Nanobody swaps against a Psychrosphaera DUF3630 family protein

The target was a DUF3630 family protein from Psychrosphaera, possibly one domain of it: MLIKRKTKLVAKFTYSLEKADETNITHISISPEPDWDDFSEFAAQFIGDIGAEVRADDYGMDRHQVDYELNGERYLLHYEHYSQSVWTEPQ

The starting nanobody, numbered sequentially along the chain: EVQLVESGGGLVQPGGSLTLSCAASGFTFPPPFMAWYRQAPGKKRELVAFITLSGRTNYMDSVKGRFTISRDNAKNSVYLQMNSLRAEDTAVYYCAALSLTGYDDSWGQGTLVTVSS

Predicted starting complex, target first:
């Protein structure tokens, strides 16, 4: 059995938030762009980065939604496969 | 009441260094994102760097390797170490506490950085 030392996890993704006036939707630009197979890895990174907690995870054929809670407020994180879009919004 | 107060701006020669500081107060919860933005004369405000509650950082391409963002959650403070400064870094620098949605962002008043011979 290999003994692995605890190391700081290397982030797979870098990202930025893109907000527009008068919306409650935040688009997330991500590099490298997540695909259907690795969006869950991005979601885990993002939710961990902000100190939030996952409440539900809903996987479809071409859409993923993660229901999460941050500081008592509920949010959705969305991935849409065909556009490769990622965004978050309050519930 | 939420307040963000920047300090550390000034006049510096090209190739020089500055450290910007931001003291934050009045938050009920630690902000998930703390950031530095800058705005040069006649230009739009642009994100320079952000740091998450977990300590993960992100930088605009033109400052990578020269700037380092850090935060001290115990002091509710965020810092920007700026090295190898260039004339194009001249701007008013703003500290921000970013919400997940745009309605509740908090901003400081800004500190001027001038990089000039």
């Amino acid at each position: 059995m290999l003994i692995k030392r605890k190391t700081k996890l290397v982030a797979k993704f870098t990202y930025s938030l893109e907000k527009a006036d008068e919306t409650n939707i935040t688009h997330i630009s991500i590099s490298p762009e997540p695909d259907w197979d690795d969006f869950s890895e991005f979601a885990a990174q993002f939710i961990g980065d902000i100190g939030a907690e996952v409440r539900a995870d809903d996987y479809g054929m071409d859409r993923h939604q993660v229901d999460y809670e941050l500081n008592g407020e509920r949010y959705l994180l969305h991935y849409e496969h065909y556009s490769q879009s990622v965004w978050t919004e309050p519930q | 009441e939420v307040q963000l107060v920047e300090s550390g701006g000034g006049l510096v020669q090209p190739g020089g260094s500055l450290t910007l500081s931001c003291a934050a107060s009045g938050f009920t919860f630690p902000p998930p994102f703390m950031a530095w933005y800058r705005q040069a004369p006649g230009k739009k405000r642009e994100l320079v760097a952000f740091i998450t509650l977990s300590g993960r950082t992100n930088y605009m391409d033109s400052v990578k390797g020269r700037f380092t963002i850090s935060r001290d959650n115990a002091k509710n403070s965020v810092y920007l170490q700026m090295n190898s400064l260039r004339a194009e870094d001249t701007a008013v620098y703003y500290c921000a506490a970013l919400s997940l949605t745009g309605y509740d962002d908090s901003w400081g008043q800004g500190t001027l950085v001038t990089v000039s011979s």

Every structure and outcome here came from computation, and none was measured.

Mutant L53R/L100D/T101Q/G102D gave a large loss in predicted affinity and could not be placed reliably on the target. In the starting design, binder L53 in CDR2 lay against target I50, while binder L100 in CDR3 sat among target I50, Y68, L70 and Y75. Binder T101 met target K19, N24 and P90, and binder G102 made little contact. Putting charges against a hydrophobic surface was a likely cost, though no single swap could be blamed.

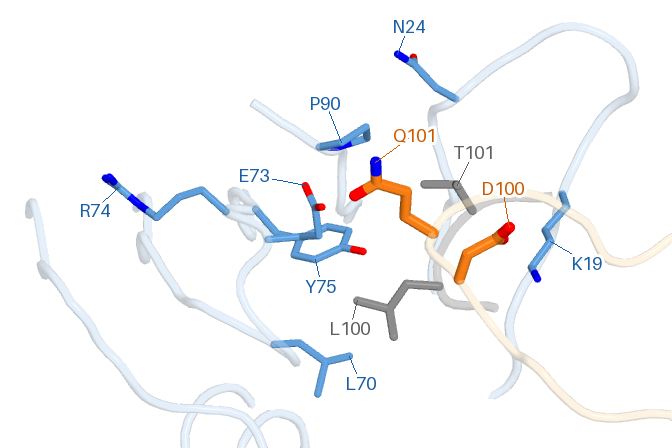
L100D and T101Q laid onto the earlier pose, with old side chains gray, new ones orange and target residues, including K19, L70 and Y75, blue. Here and below, any dashes link polar atoms that lie close in one sampled model; the text counts only contacts that most of the models share.

The F29M/F50I/R56K/S99F mutant's predicted grip was far looser than the starting design's, and its position on the target was uncertain. Before the swaps, binder F29 touched target N71, binder F50 rested on target Y15, binder R56 formed a salt bridge with target D49, and the backbone of binder S99 hydrogen-bonded to target K19. Losing the aromatic pairing at position 50 or adding bulk at 99 might have contributed.

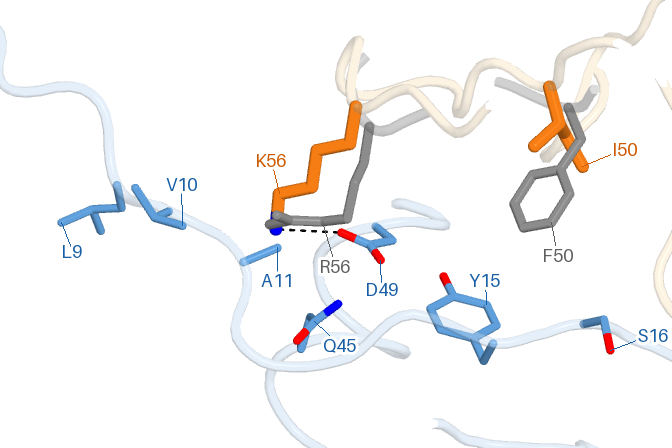
R56K and F50I beside target A11, Y15, Q45 and D49.

My read of the prediction for F33V was a probable loss in affinity. Binder F33 in CDR1 had spanned target Y15, L17 and I50, whereas valine reached only L17. Binder F50 picked up target S16, but binder L100 lost target Y68. The smaller side chain seemed to cover too little of the hydrophobic patch in this background.

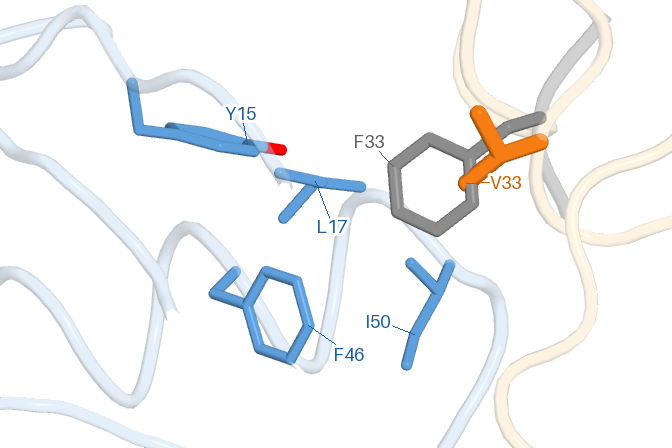
F33V among target Y15, L17, F46 and I50.

L100V against the incumbent, still the starting design, was a tie in predicted binding. Valine kept the backbone hydrogen bond to target T26 but traded leucine's contacts with target I50, Y68, L70 and Y75 for T88. Binder T101 also reached target E89. Leucine's extra length was apparently dispensable, but the swap was not kept.

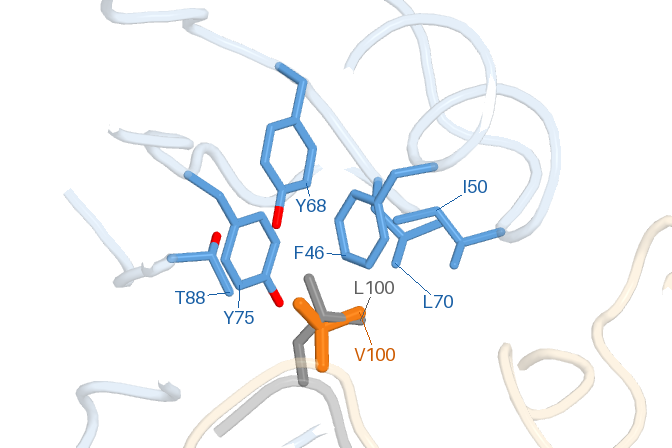
L100V with target I50, Y68, L70, Y75 and T88.

As I saw it, S54G/R56F/L100V/Y103P was a gain for predicted binding, and it became the incumbent. Binder F56 gave up arginine's salt bridge and lay against target T14, Y15 and D49, where a flat ring could offer broad packing. Binder G54 lost serine's side-chain hydrogen bond to target D49 but kept the backbone one, while binder L53 loosened from target D49 and I50. In CDR3, V100 retained only its backbone bond to target T26, and P103 grazed target N24, where tyrosine had covered both T23 and N24. Binder S99 added a hydrogen bond to target K19, and binder T101 reached target T88 and E89. This mutant alone could not show which swap helped.

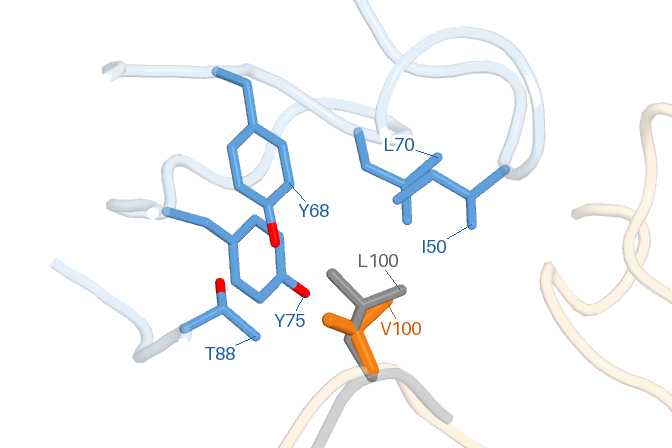
L100V near target I50, L70, Y75 and T88.

Carrying T52I, the modelled complex appeared far less stable than the incumbent, with no dependable binding geometry. Binder T52 in CDR2 had sat against target D49 and hydrogen-bonded to its backbone. Isoleucine is also branched, but is larger and has no hydroxyl, so it probably removed that bond and crowded the site.

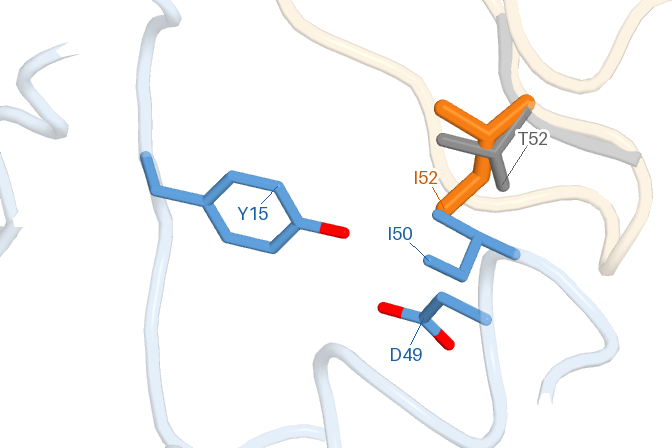
T52I beside target Y15, D49 and I50.

Mutant F29S/F33L/S99Y/T101M brought a steep drop in predicted affinity, and no convincing complex emerged. In the incumbent, binder F29 met target N71, and binder F33 covered target L17, F46 and I50. Binder S99 hydrogen-bonded to target K19, while binder T101 fitted against target Y75, T88, E89 and P90. Enlarging both small CDR3 residues might have obstructed the loop, but the CDR1 swaps could also have mattered.

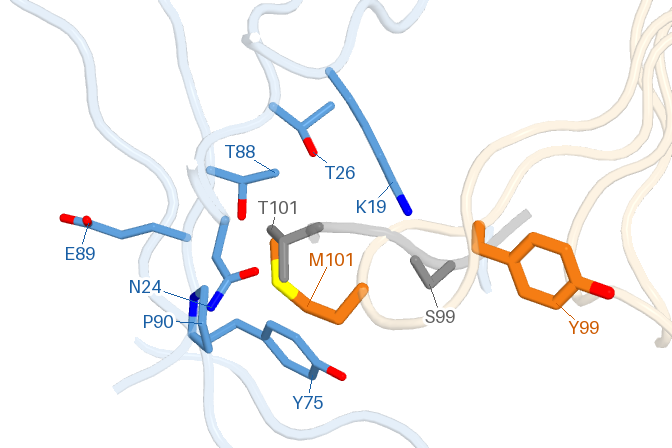
T101M and S99Y with target K19, N24, Y75, T88 and P90.

The F56R mutant's hold on the target was predicted to be looser than before. Arginine recovered its salt bridge to target D49 and its contacts with A11 and Q45, but left target T14 and Y15. Despite some new packing elsewhere, binder G54 lost its backbone bond to target D49, and binder P32 left target L70. This reversal isolated position 56 and suggested that the ring was worth more than the charge pair, perhaps because water competes for surface charges.

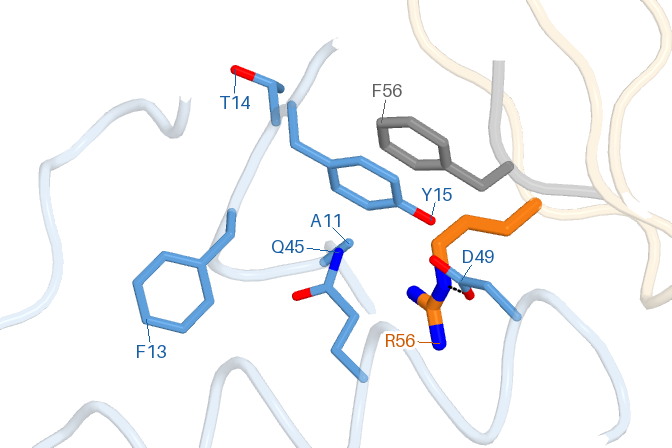
F56R near target A11, T14, Y15, Q45 and D49.

I read F56L as a probable loss in computed affinity. Leucine stayed on target Y15 and D49 but missed T14. Binder F33 regained target Y15, and binder L53 returned to target D49 and I50, without making up the difference. Hydrophobicity alone seemed a poor substitute for the breadth of a ring.

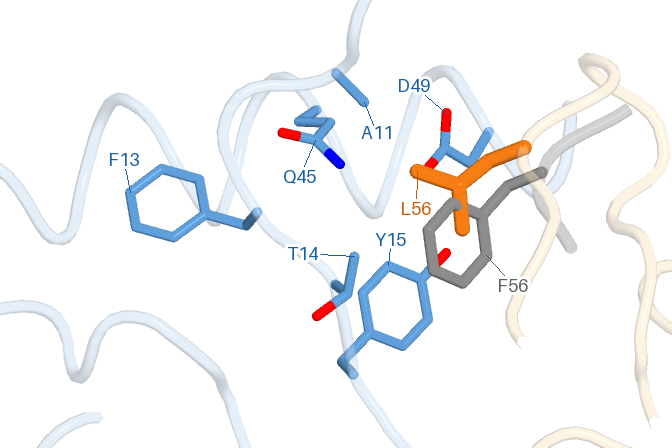
F56L beside target T14, Y15 and D49.

P32S versus the incumbent came out even in predicted binding. Binder P32 in CDR1 had touched target I50 and L70. Serine lost L70 but stayed on I50 and hydrogen-bonded to its backbone. The new bond plausibly offset the lost packing, and proline was retained.

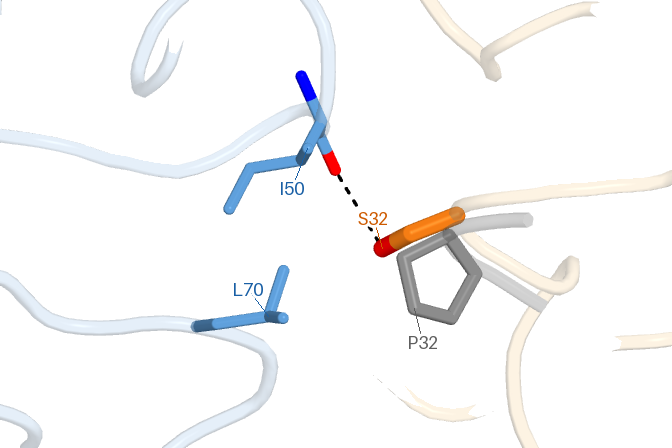
P32S with target I50 and L70.

To my eye, T101H was a large loss for modelled binding. Histidine kept threonine's contacts with target Y75, T88, E89 and P90, and added hydrogen bonds to target T26 and the backbone of N24. The contacts did not explain the result, a reminder that extra hydrogen bonds need not improve a design.

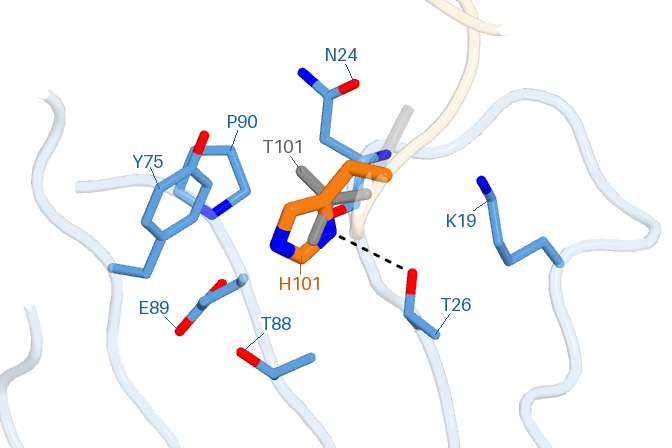
T101H among target N24, T26, Y75, T88, E89 and P90.

With F50L/T52L/G54D/S99T, the predicted complex looked much less stable than the incumbent, and the binder shifted. Binder residue 50 moved from target Y15 and S16 to M1 and I3. Binder residues 52 and 54 lost their hydrogen bonds to the backbone of target D49, with the new aspartate pairing with target R5 instead. Binder T99 preserved serine's bonds to target K19, but binder F56 came away from its patch. The damage appeared to centre on CDR2, though no swap was isolated.

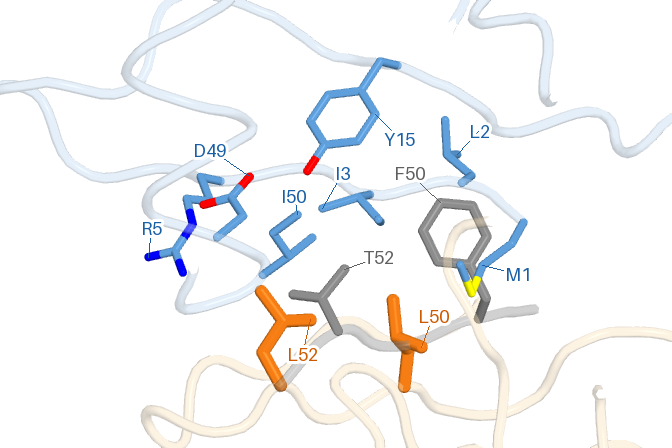
T52L and F50L with target M1, I3, Y15 and D49.

Mutant F29L gave a loss in predicted affinity. Leucine at this CDR1 position touched target N71 just as phenylalanine had, so the contacts offered no explanation.

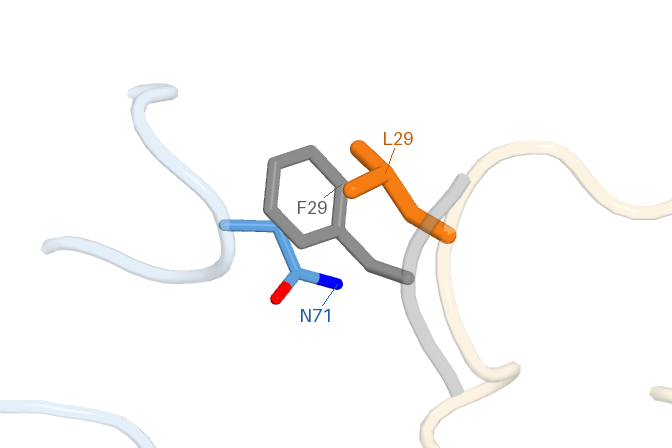
F29L next to target N71.

The F29N mutant's computed grip was neither tighter nor looser than the incumbent's. Asparagine also kept the contact with target N71. A ring was evidently not required here, and since leucine had fared worse, hydrophobicity did not account for the pattern either. Binder F29 stayed.

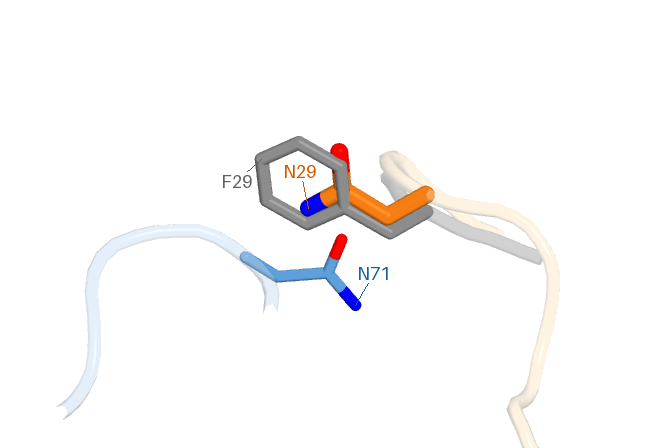
F29N next to target N71.

My read on F33V, this time in the newer incumbent, was probably no real difference in predicted affinity. Phenylalanine had covered target L17, F46 and I50, while valine only brushed L17 and I50. Binder L53, however, regained its backbone hydrogen bond with target D49. That might have compensated, letting this background tolerate a swap that had hurt the starting design. It was not carried forward.

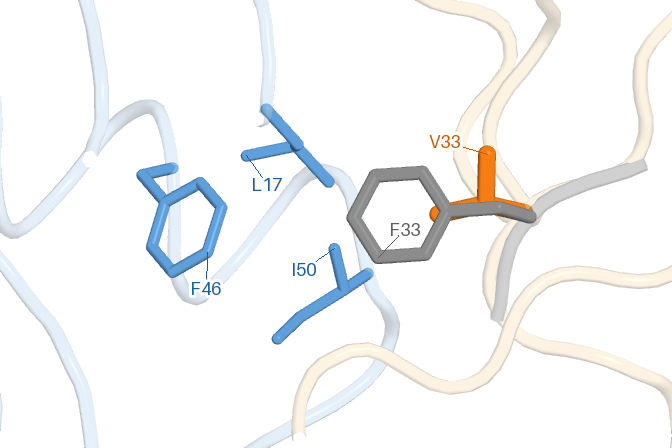
F33V beside target L17, F46 and I50.

F56K against the incumbent left the predicted binding advantage with the incumbent. Lysine touched only target D49, formed no salt bridge, and gave up target T14 and Y15. Like arginine and leucine, it seemed unable to cover the surface as phenylalanine did.

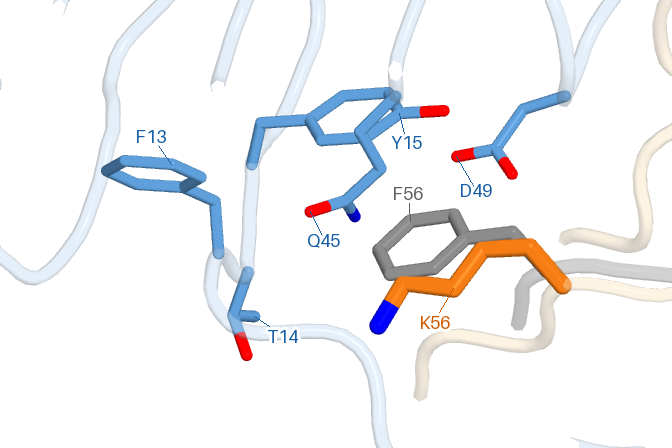
F56K near target T14, Y15, Q45 and D49.

The way I saw it, L53I was a gain for predicted binding, and it was carried forward. Binder L53 had only skimmed target D49, I50 and G51, whereas isoleucine settled against I50. Moving the branch closer to the backbone probably put the same hydrophobic bulk where the target could meet it.

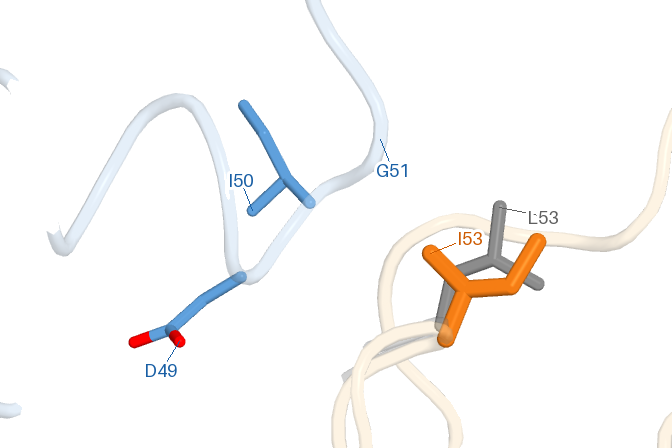
L53I with target D49, I50 and G51.

Carrying L98E, the modelled complex appeared more stable than the incumbent, and this mutant took its place. Binder L98 in CDR3 had scarcely reached target K19, while glutamate formed a salt bridge with it. Binder V100 gained packing on target L70 and Y75, although binder S99 lost its side-chain bond to K19 and binder T101 left target Y75 and E89. Pairing an acid with the lysine was the likely benefit, perhaps helped by the loop resettling.

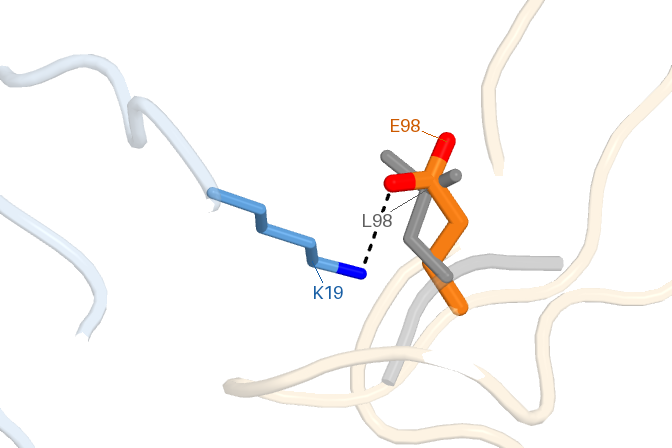
L98E beside target K19.

Mutant F29L/T52Y/T101L/G102W produced a large loss in predicted affinity and had no trustworthy placement. In the incumbent, binder F29 touched target N71, binder T52 bonded to the backbone of target D49, and binder T101 rested on target N24, with binder G102 just grazing K19 and N24. Crowding by larger side chains was plausible. F29L and other swaps at 52 and 101 had each hurt alone, so several causes were possible.

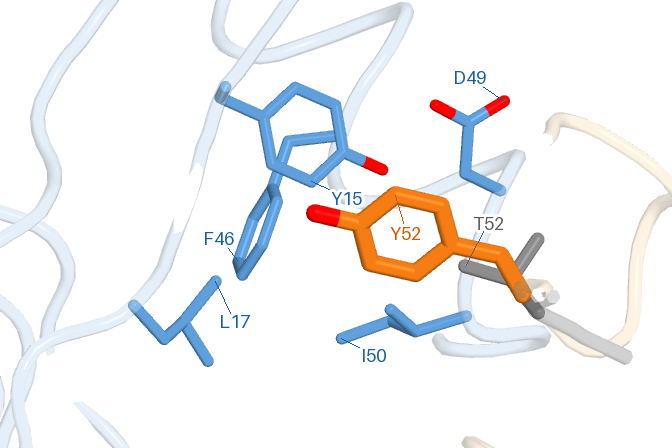
T52Y laid onto the earlier pose, with target Y15, L17, F46, D49 and I50.

The best design carried L53I/S54G/R56F/L98E/L100V/Y103P, had a confidently modelled interface, and was predicted to bind far better than the start: EVQLVESGGGLVQPGGSLTLSCAASGFTFPPPFMAWYRQAPGKKRELVAFITIGGFTNYMDSVKGRFTISRDNAKNSVYLQMNSLRAEDTAVYYCAAESVTGPDDSWGQGTLVTVSS

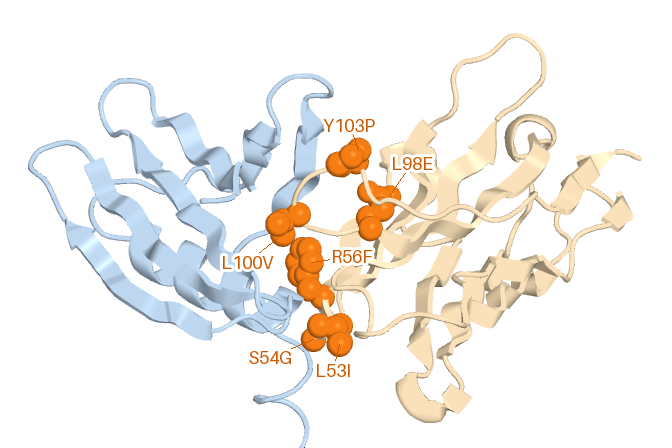
The whole final complex, with the target pale blue, the binder pale orange and the side chains that differ from the start as orange spheres.

The predictions favored a binder whose CDR2 fitted closely around target Y15, D49 and I50. That meant phenylalanine at binder position 56 over arginine, lysine or leucine, isoleucine over leucine at 53, and a small, hydroxyl-bearing threonine at 52. Binder G54 and N58 added hydrogen bonds to the target backbone, while binder F50 covered target Y15. In CDR3, they favored glutamate at 98, joining binder D105 on target K19, and threonine at 101. Leucine and valine did equally well where compared at binder position 100, each bonding through its backbone to target T26.

CDR1 was more forgiving, accepting serine at 32, asparagine but not leucine at 29, and valine at 33 in one background only. The predictions argued most clearly against the larger side chains tried at binder positions 52 and 101, and against giving up the ring at 56. Charges at 53 and 100 and aromatics at 99 also looked risky, although these were seen only alongside other swaps.